Side-chain preferences of a minibinder against a Nocardia YciI family protein

The starting design is an 84-residue helical minibinder that rests its first and third helices against a YciI family protein from Nocardia. All structures here are computed, and every change in binding is a prediction rather than a laboratory measurement.

Target sequence, possibly one domain of the protein: MAYFVLKFVPHRPDFPADLSAAESSVMNEHFAYWQKCLQDRIAVVYGPVGDPGGVWGLAVVEVGTLADAHALRDRDPVVVGDLGVTEVYPMLNALVR

Starting binder sequence: SREERYQAEYRRILRAAMAHIKEYLLHPRTIDLEKSRRGIEEALRDIEHALENNPSLSFAQAQYLLSQYNYLQIILREIRRRLQ

Structure prediction before any mutation:
């Protein structure tokens, strides 16, 4: 098992203030998706990050392979719905609670 | 419409919260602490009111308001310490 960072970067700089109704529905599915990942202990932590350059989403996951991390990314409703781009990075070392 | 006004309230409140956070993080040494404290206190009240009274908020929108609320509280605590 290894740890990976998934960084969701929205397409628009005014996100999430400028969410449409359709995009808001996708974001509801996205939060539910990551709540399930937390419940299943796949995700270690999930949440939006208050970066002054713009809000982005952080997930840290524990999975077996990089391919598993890519699969988690590809199933995320924000990726399916094209609200932004999710980058995947292996953690080179991880200290966890 | 009423829906449009509630959504405009969400956008205004969230943008204001994000702007206060951005200003503090980018300019922490030169920021007007008293002005920032007052603006942040107002933003916190506005978020509380919207979470209680804005029926148009989606789950996601409410989560984003709560996230900004929590960050503003962290910044406000720091500003208050610096003003002592």

Helix 1 of the binder spans two patches of the target. At one end, its Tyr10, Arg11, Leu14 and Met18 gather around target Pro16 and Ala17. Tyr10 also hydrogen bonds to the backbone of Pro16, and binder Arg15 forms a salt bridge with target Asp14. Farther along, binder Lys22, Leu25 and Leu26 lie against Pro52 in a target loop.

Helix 3 covers a helical stretch of the target. Binder Phe59, Ala60 and Tyr64 all meet target Phe31, and Tyr64 also reaches target Pro16, Met27 and Pro48. The backbone of Ala60 hydrogen bonds to target Asn28, binder Ser58 in the preceding loop bonds to target Ser24, and binder Tyr71 touches target Gly50. Each step is made on the baseline, meaning the best design so far, and compared with it.

Step 1. M18W/K22R gives a far better predicted binder. In helix 1, Met18 touches only target Pro16, whereas Trp18 lies across the loop residues Gly50, Asp51, Pro52 and Val55. Arg22 rests on target Pro52 as the lysine does, and binder Tyr71 loses its contact with Gly50. A broad, flat indole suits the exposed backbone at a glycine and the ring of a proline, so the tryptophan is the likelier source of the gain, although the pair is not tested separately. Both substitutions enter the baseline.

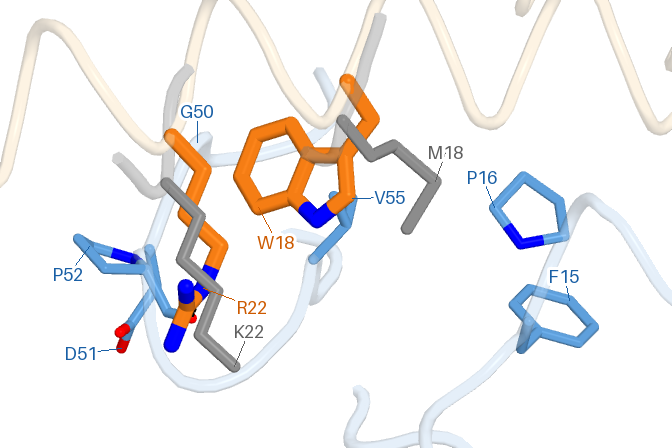
M18W/K22R with target Phe15, Pro16, Gly50, Asp51, Pro52 and Val55, showing old side chains in gray, new ones in orange and target residues in blue. The close-ups each come from a single predicted structure, whose polar contacts are dashed; the text goes by what most predictions agree on, which may be fewer bonds.

Step 2. R11K leaves computed binding essentially unchanged. Arg11 in helix 1 lies against target Ala17, while the lysine only grazes Ala17 and Asp18. The positive charge is preserved, and the looser fit has no evident cost, which suggests that this contact contributes little. The baseline keeps Arg11.

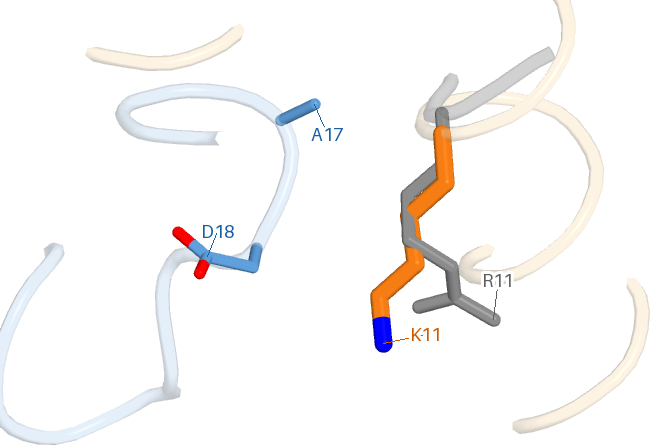
R11K beside target Ala17 and Asp18.

Step 3. With R22Y, computed binding goes down sharply. Arg22 sits against target Pro52, but the tyrosine variant cannot be placed on the target with confidence, so there are no new contacts to interpret. Aromatic rings often pair well with proline, yet this site may need a slender, flexible side chain or a positive charge near target Asp51. Arg22 stays.

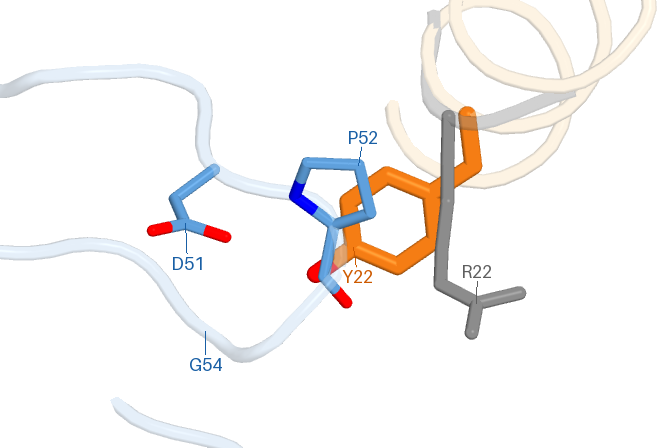
R22Y near target Asp51, Pro52 and Gly54.

Step 4. R22W is a much poorer predicted binder. The arginine's contact with target Pro52 again gives way to an uncertain binding arrangement. Tryptophan, like tyrosine, adds rigid bulk and removes the charge, and either could be responsible. A residue that fits this target loop from binder position 18 apparently does not fit it from one helical turn away. The substitution is dropped.

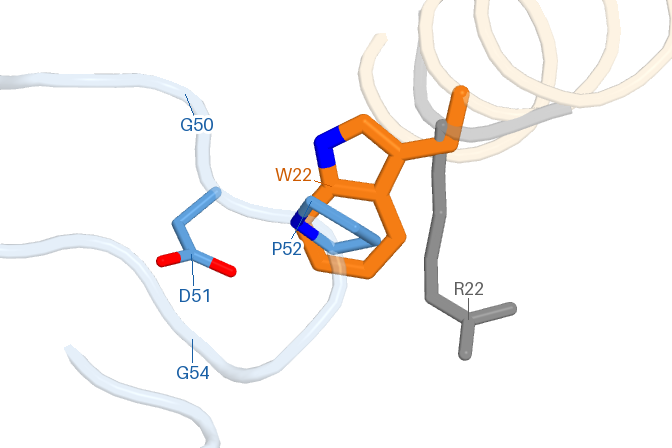
R22W with target Gly50, Asp51, Pro52 and Gly54.

Step 5. W18K makes computed binding go down steeply. The tryptophan's coverage of target Gly50, Asp51, Pro52 and Val55 is given up, and no reliable complex emerges. Lysine could in principle pair with Asp51, but its narrow, charged side chain is a poor replacement for a large nonpolar face. This single substitution supports the inference that Trp18 is an anchor, and the baseline retains it.

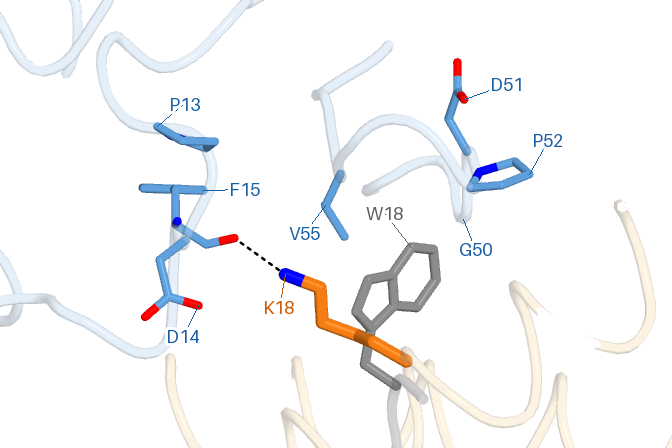
W18K among target Pro13, Asp14, Phe15, Gly50, Asp51, Pro52 and Val55.

Step 6. The pair R15I/R22M yields a far poorer predicted binder. In the baseline, Arg15 forms a salt bridge with target Asp14 and touches Ala17, while Arg22 lies on Pro52. With both helix 1 arginines made hydrophobic, the binder has no dependable placement. Each patch has an aspartate, so lost charge complementarity is a plausible cause, but the effect cannot be divided between the two substitutions. Neither is kept.

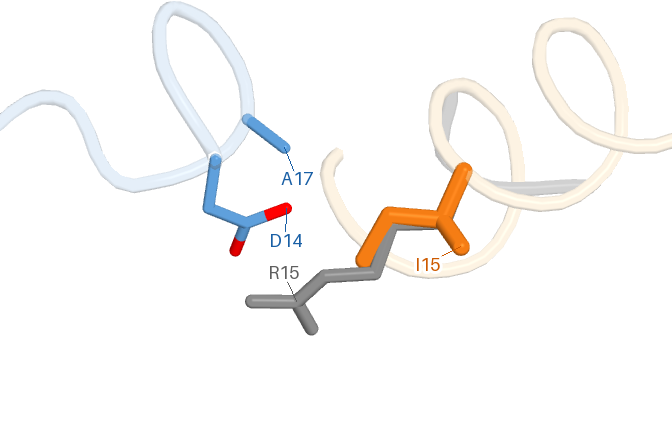
R15I near target Asp14 and Ala17, with the variant laid onto the earlier design's pose.

Step 7. Computed binding goes up with Y64F. Tyr64 in helix 3 contacts target Pro16, Met27 and Phe31, and the phenylalanine keeps these while adding Leu19. The surroundings are nonpolar, and the tyrosine hydroxyl has no apparent hydrogen-bond partner on the target. Removing it probably spares the cost of burying a polar group and lets the ring settle more closely. Phe64 joins the baseline.

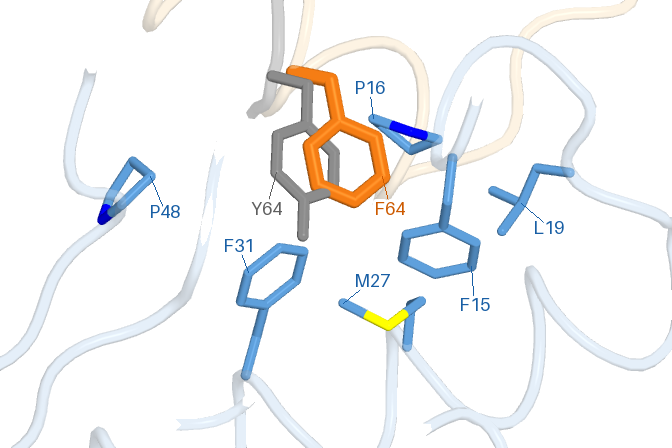
Y64F with target Phe15, Pro16, Leu19, Met27, Phe31 and Pro48.

Step 8. Y10M/F59L is a much poorer predicted binder. In helix 1, Tyr10 hydrogen bonds to the backbone of target Pro16 and rests on Ala17, whereas methionine has no hydroxyl and makes no lasting contact. In helix 3, Phe59 lies against target Asn28 and Phe31, but leucine merely brushes Asn28. Binder Leu14 also loses touch with Pro16. Both helices give up an aromatic contact at once, so the share of each is unknown. The baseline keeps both rings.

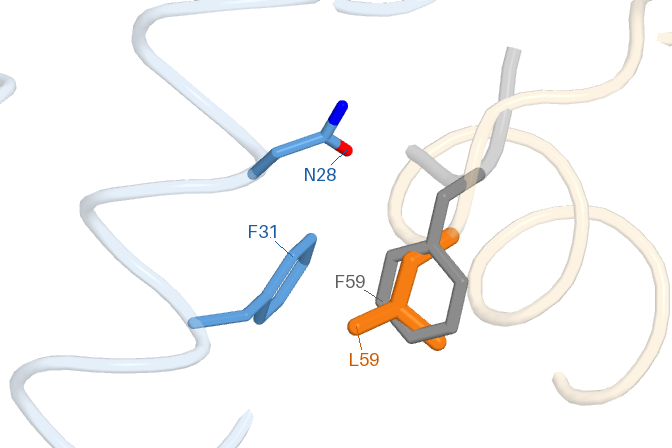
F59L beside target Asn28 and Phe31.

Step 9. For R29D/F59E, computed binding goes down by a wide margin. Binder position 29 is in a loop and has no stable contact with the target as either arginine or aspartate. Glu59 loses the phenylalanine's contact with target Phe31 and only skims Asn28. A carboxylate is a poor partner for an aromatic face, which makes position 59 the likelier cause, though the charge reversal at 29 could act indirectly. Both substitutions are discarded.

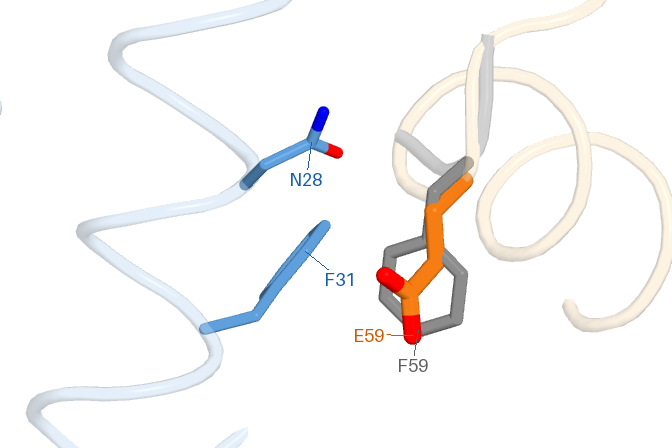
F59E beside target Asn28 and Phe31.

Step 10. A60H produces a far poorer predicted binder. Ala60, near the start of helix 3, fits against target Met27 and Phe31 while its backbone hydrogen bonds to Asn28. The histidine variant has no convincing position on the target. A backbone bond requires the two chains to come close, so the likely explanation is that an imidazole ring does not fit where a methyl group does. Ala60 remains.

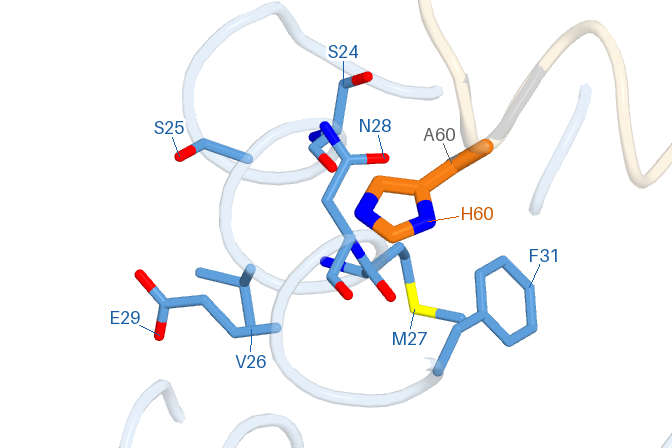
A60H laid onto the earlier design's pose, with target Ser24, Ser25, Val26, Met27, Asn28, Glu29 and Phe31.

Step 11. Q63M makes no appreciable difference to computed binding. Glutamine and methionine at this helix 3 position both lean on target Phe31. They are similar in length and flexibility, and exchanging the amide for a nonpolar group brings no new partner. Greater hydrophobicity alone seems insufficient here, and the baseline continues with Gln63.

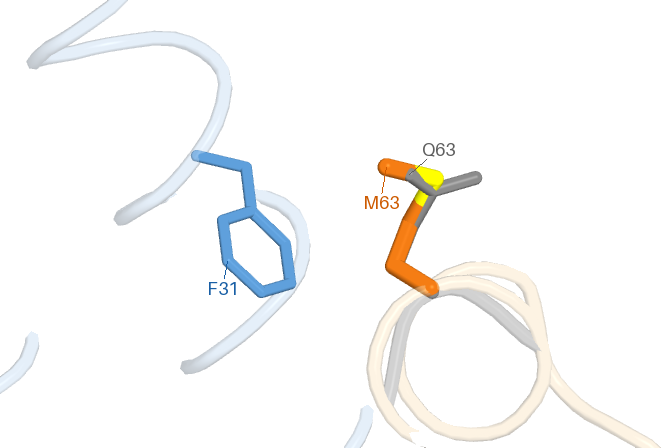
Q63M next to target Phe31.

Step 12. F59M is a poorer predicted binder. Methionine preserves the contact with target Asn28 but loses the one with Phe31, and a new contact between binder Phe64 and target Phe15 does not make up the difference. Leucine, glutamate and now methionine at position 59 all fail to engage Phe31. Because this substitution is made alone, it offers the clearest evidence that the meeting of the two aromatic rings matters. Phe59 is retained.

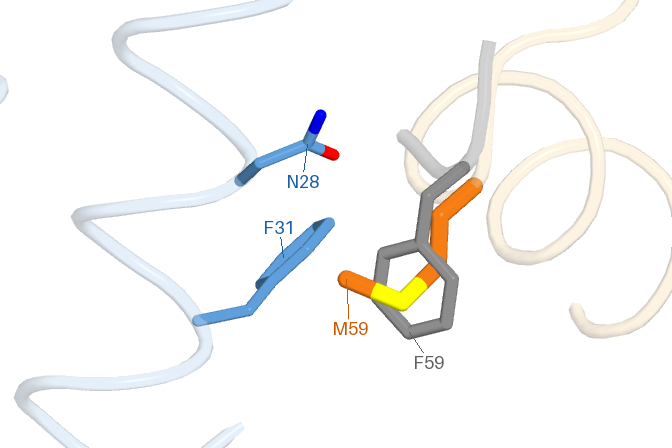
F59M with target Asn28 and Phe31.

Step 13. With L14M/Q63V, computed binding goes up. Met14 in helix 1 covers target Pro16 and Ala17 just as leucine does, and Val63 takes over the glutamine's contact with Phe31. Elsewhere, binder Arg11 parts from target Ala17 and binder Ala60 from target Met27. These contacts do not explain the gain. A flexible methionine or a compact valine may fit its existing partners more snugly, but neither can be credited alone. Both are carried into the baseline.

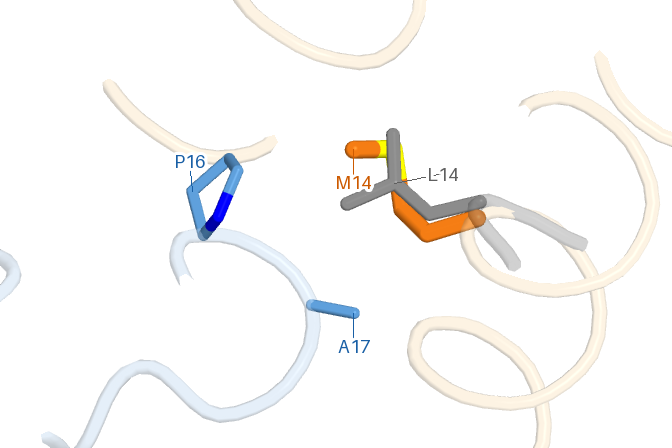
L14M against target Pro16 and Ala17.

Step 14. L26D gives a poorer predicted binder. Both leucine and aspartate at this helix 1 position touch target Pro52, so the partner is unchanged and the difference presumably lies in chemistry. Aspartate offers the proline ring less nonpolar surface, brings negative charge toward a loop containing Asp51, and is less favorable in a helix. Leu26 stays in place.

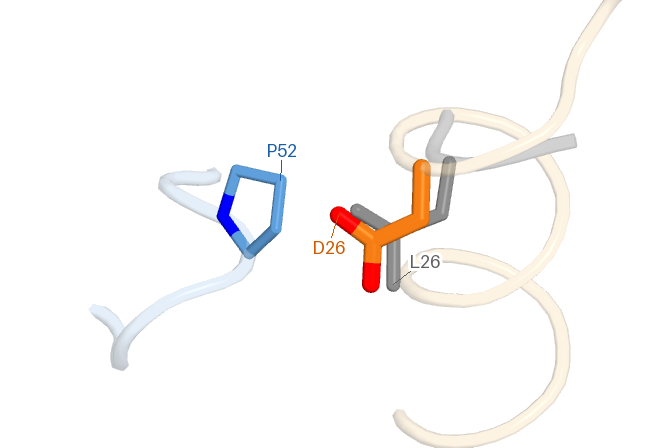
L26D next to target Pro52.

Step 15. Computed binding goes down with R15M/F64A. Met15 lies against target Asp14 and Ala17 but cannot form the arginine's salt bridge. Ala64 reaches only target Pro16, giving up the phenylalanine's contacts with Leu19, Met27 and Phe31, while binder Ala60 regains its contact with Met27. Either the missing ion pair or the underfilled hydrophobic site could account for the decline, and this step cannot distinguish them. The baseline keeps Arg15 and Phe64.

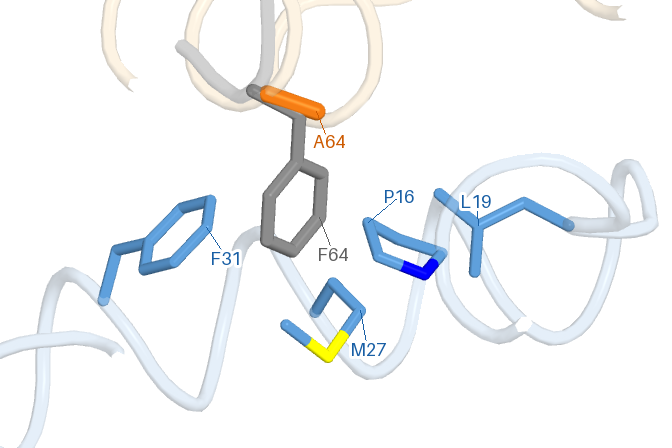
F64A with target Pro16, Leu19, Met27 and Phe31.

Step 16. M14F/L26W is a far poorer predicted binder. The new rings keep the old partners, with Phe14 on target Pro16 and Ala17 and Trp26 on target Pro52. The losses appear between them along helix 1, where Trp18 leaves Pro52 and Arg22 loses a hydrogen bond that it makes to the Pro52 backbone in the baseline. Added bulk at one or both positions may shift the helix enough to unseat those residues. Neither substitution is adopted.

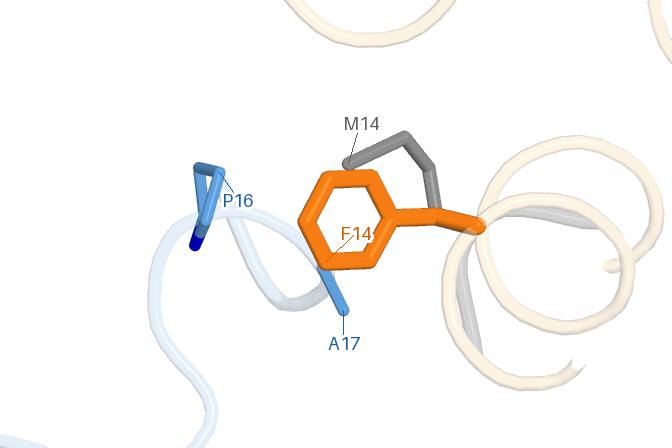
M14F against target Pro16 and Ala17.

The best design overall is the one from step 13, which differs from the start by L14M/M18W/K22R/Q63V/Y64F. It is a far better predicted binder than the starting design, and its interface is modelled with confidence.

Final binder sequence: SREERYQAEYRRIMRAAWAHIREYLLHPRTIDLEKSRRGIEEALRDIEHALENNPSLSFAQAVFLLSQYNYLQIILREIRRRLQ

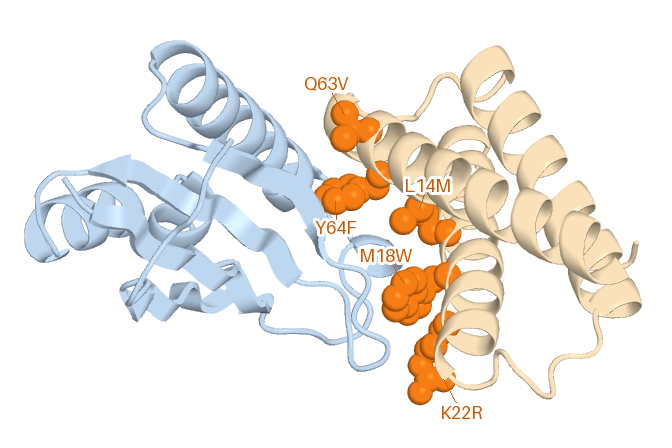
The whole final complex, with the target in pale blue, the binder in pale orange and the side chains that differ from the start as orange spheres.

On the target loop from Gly50 to Val55, the predictions favor a broad aromatic face at binder position 18, supplied by tryptophan. They also favor arginine at 22, where it can bond to the Pro52 backbone, and a moderate nonpolar side chain such as leucine at 26, alongside Leu25. Around target Asp14, Pro16 and Ala17, the favored arrangement has a hydrogen-bonding tyrosine at binder position 10, methionine at 14 and a salt-bridging arginine at 15, although these positions are tested only in paired substitutions.

For helix 3, the predictions favor phenylalanine at 59 against target Phe31, and another at 64 in the nonpolar site formed by target Pro16, Leu19, Met27 and Phe31. Position 60 appears to need a small residue that lets the backbone reach target Asn28. Positions 11 and 63 are more tolerant, with valine at 63 part of a favorable pair. The predictions argue against lysine at 18, aromatic rings at 22, aspartate at 26, loss of the ring at 59, a bulky residue at 60, a hydroxyl on the ring at 64, and enlarging 14 and 26 together.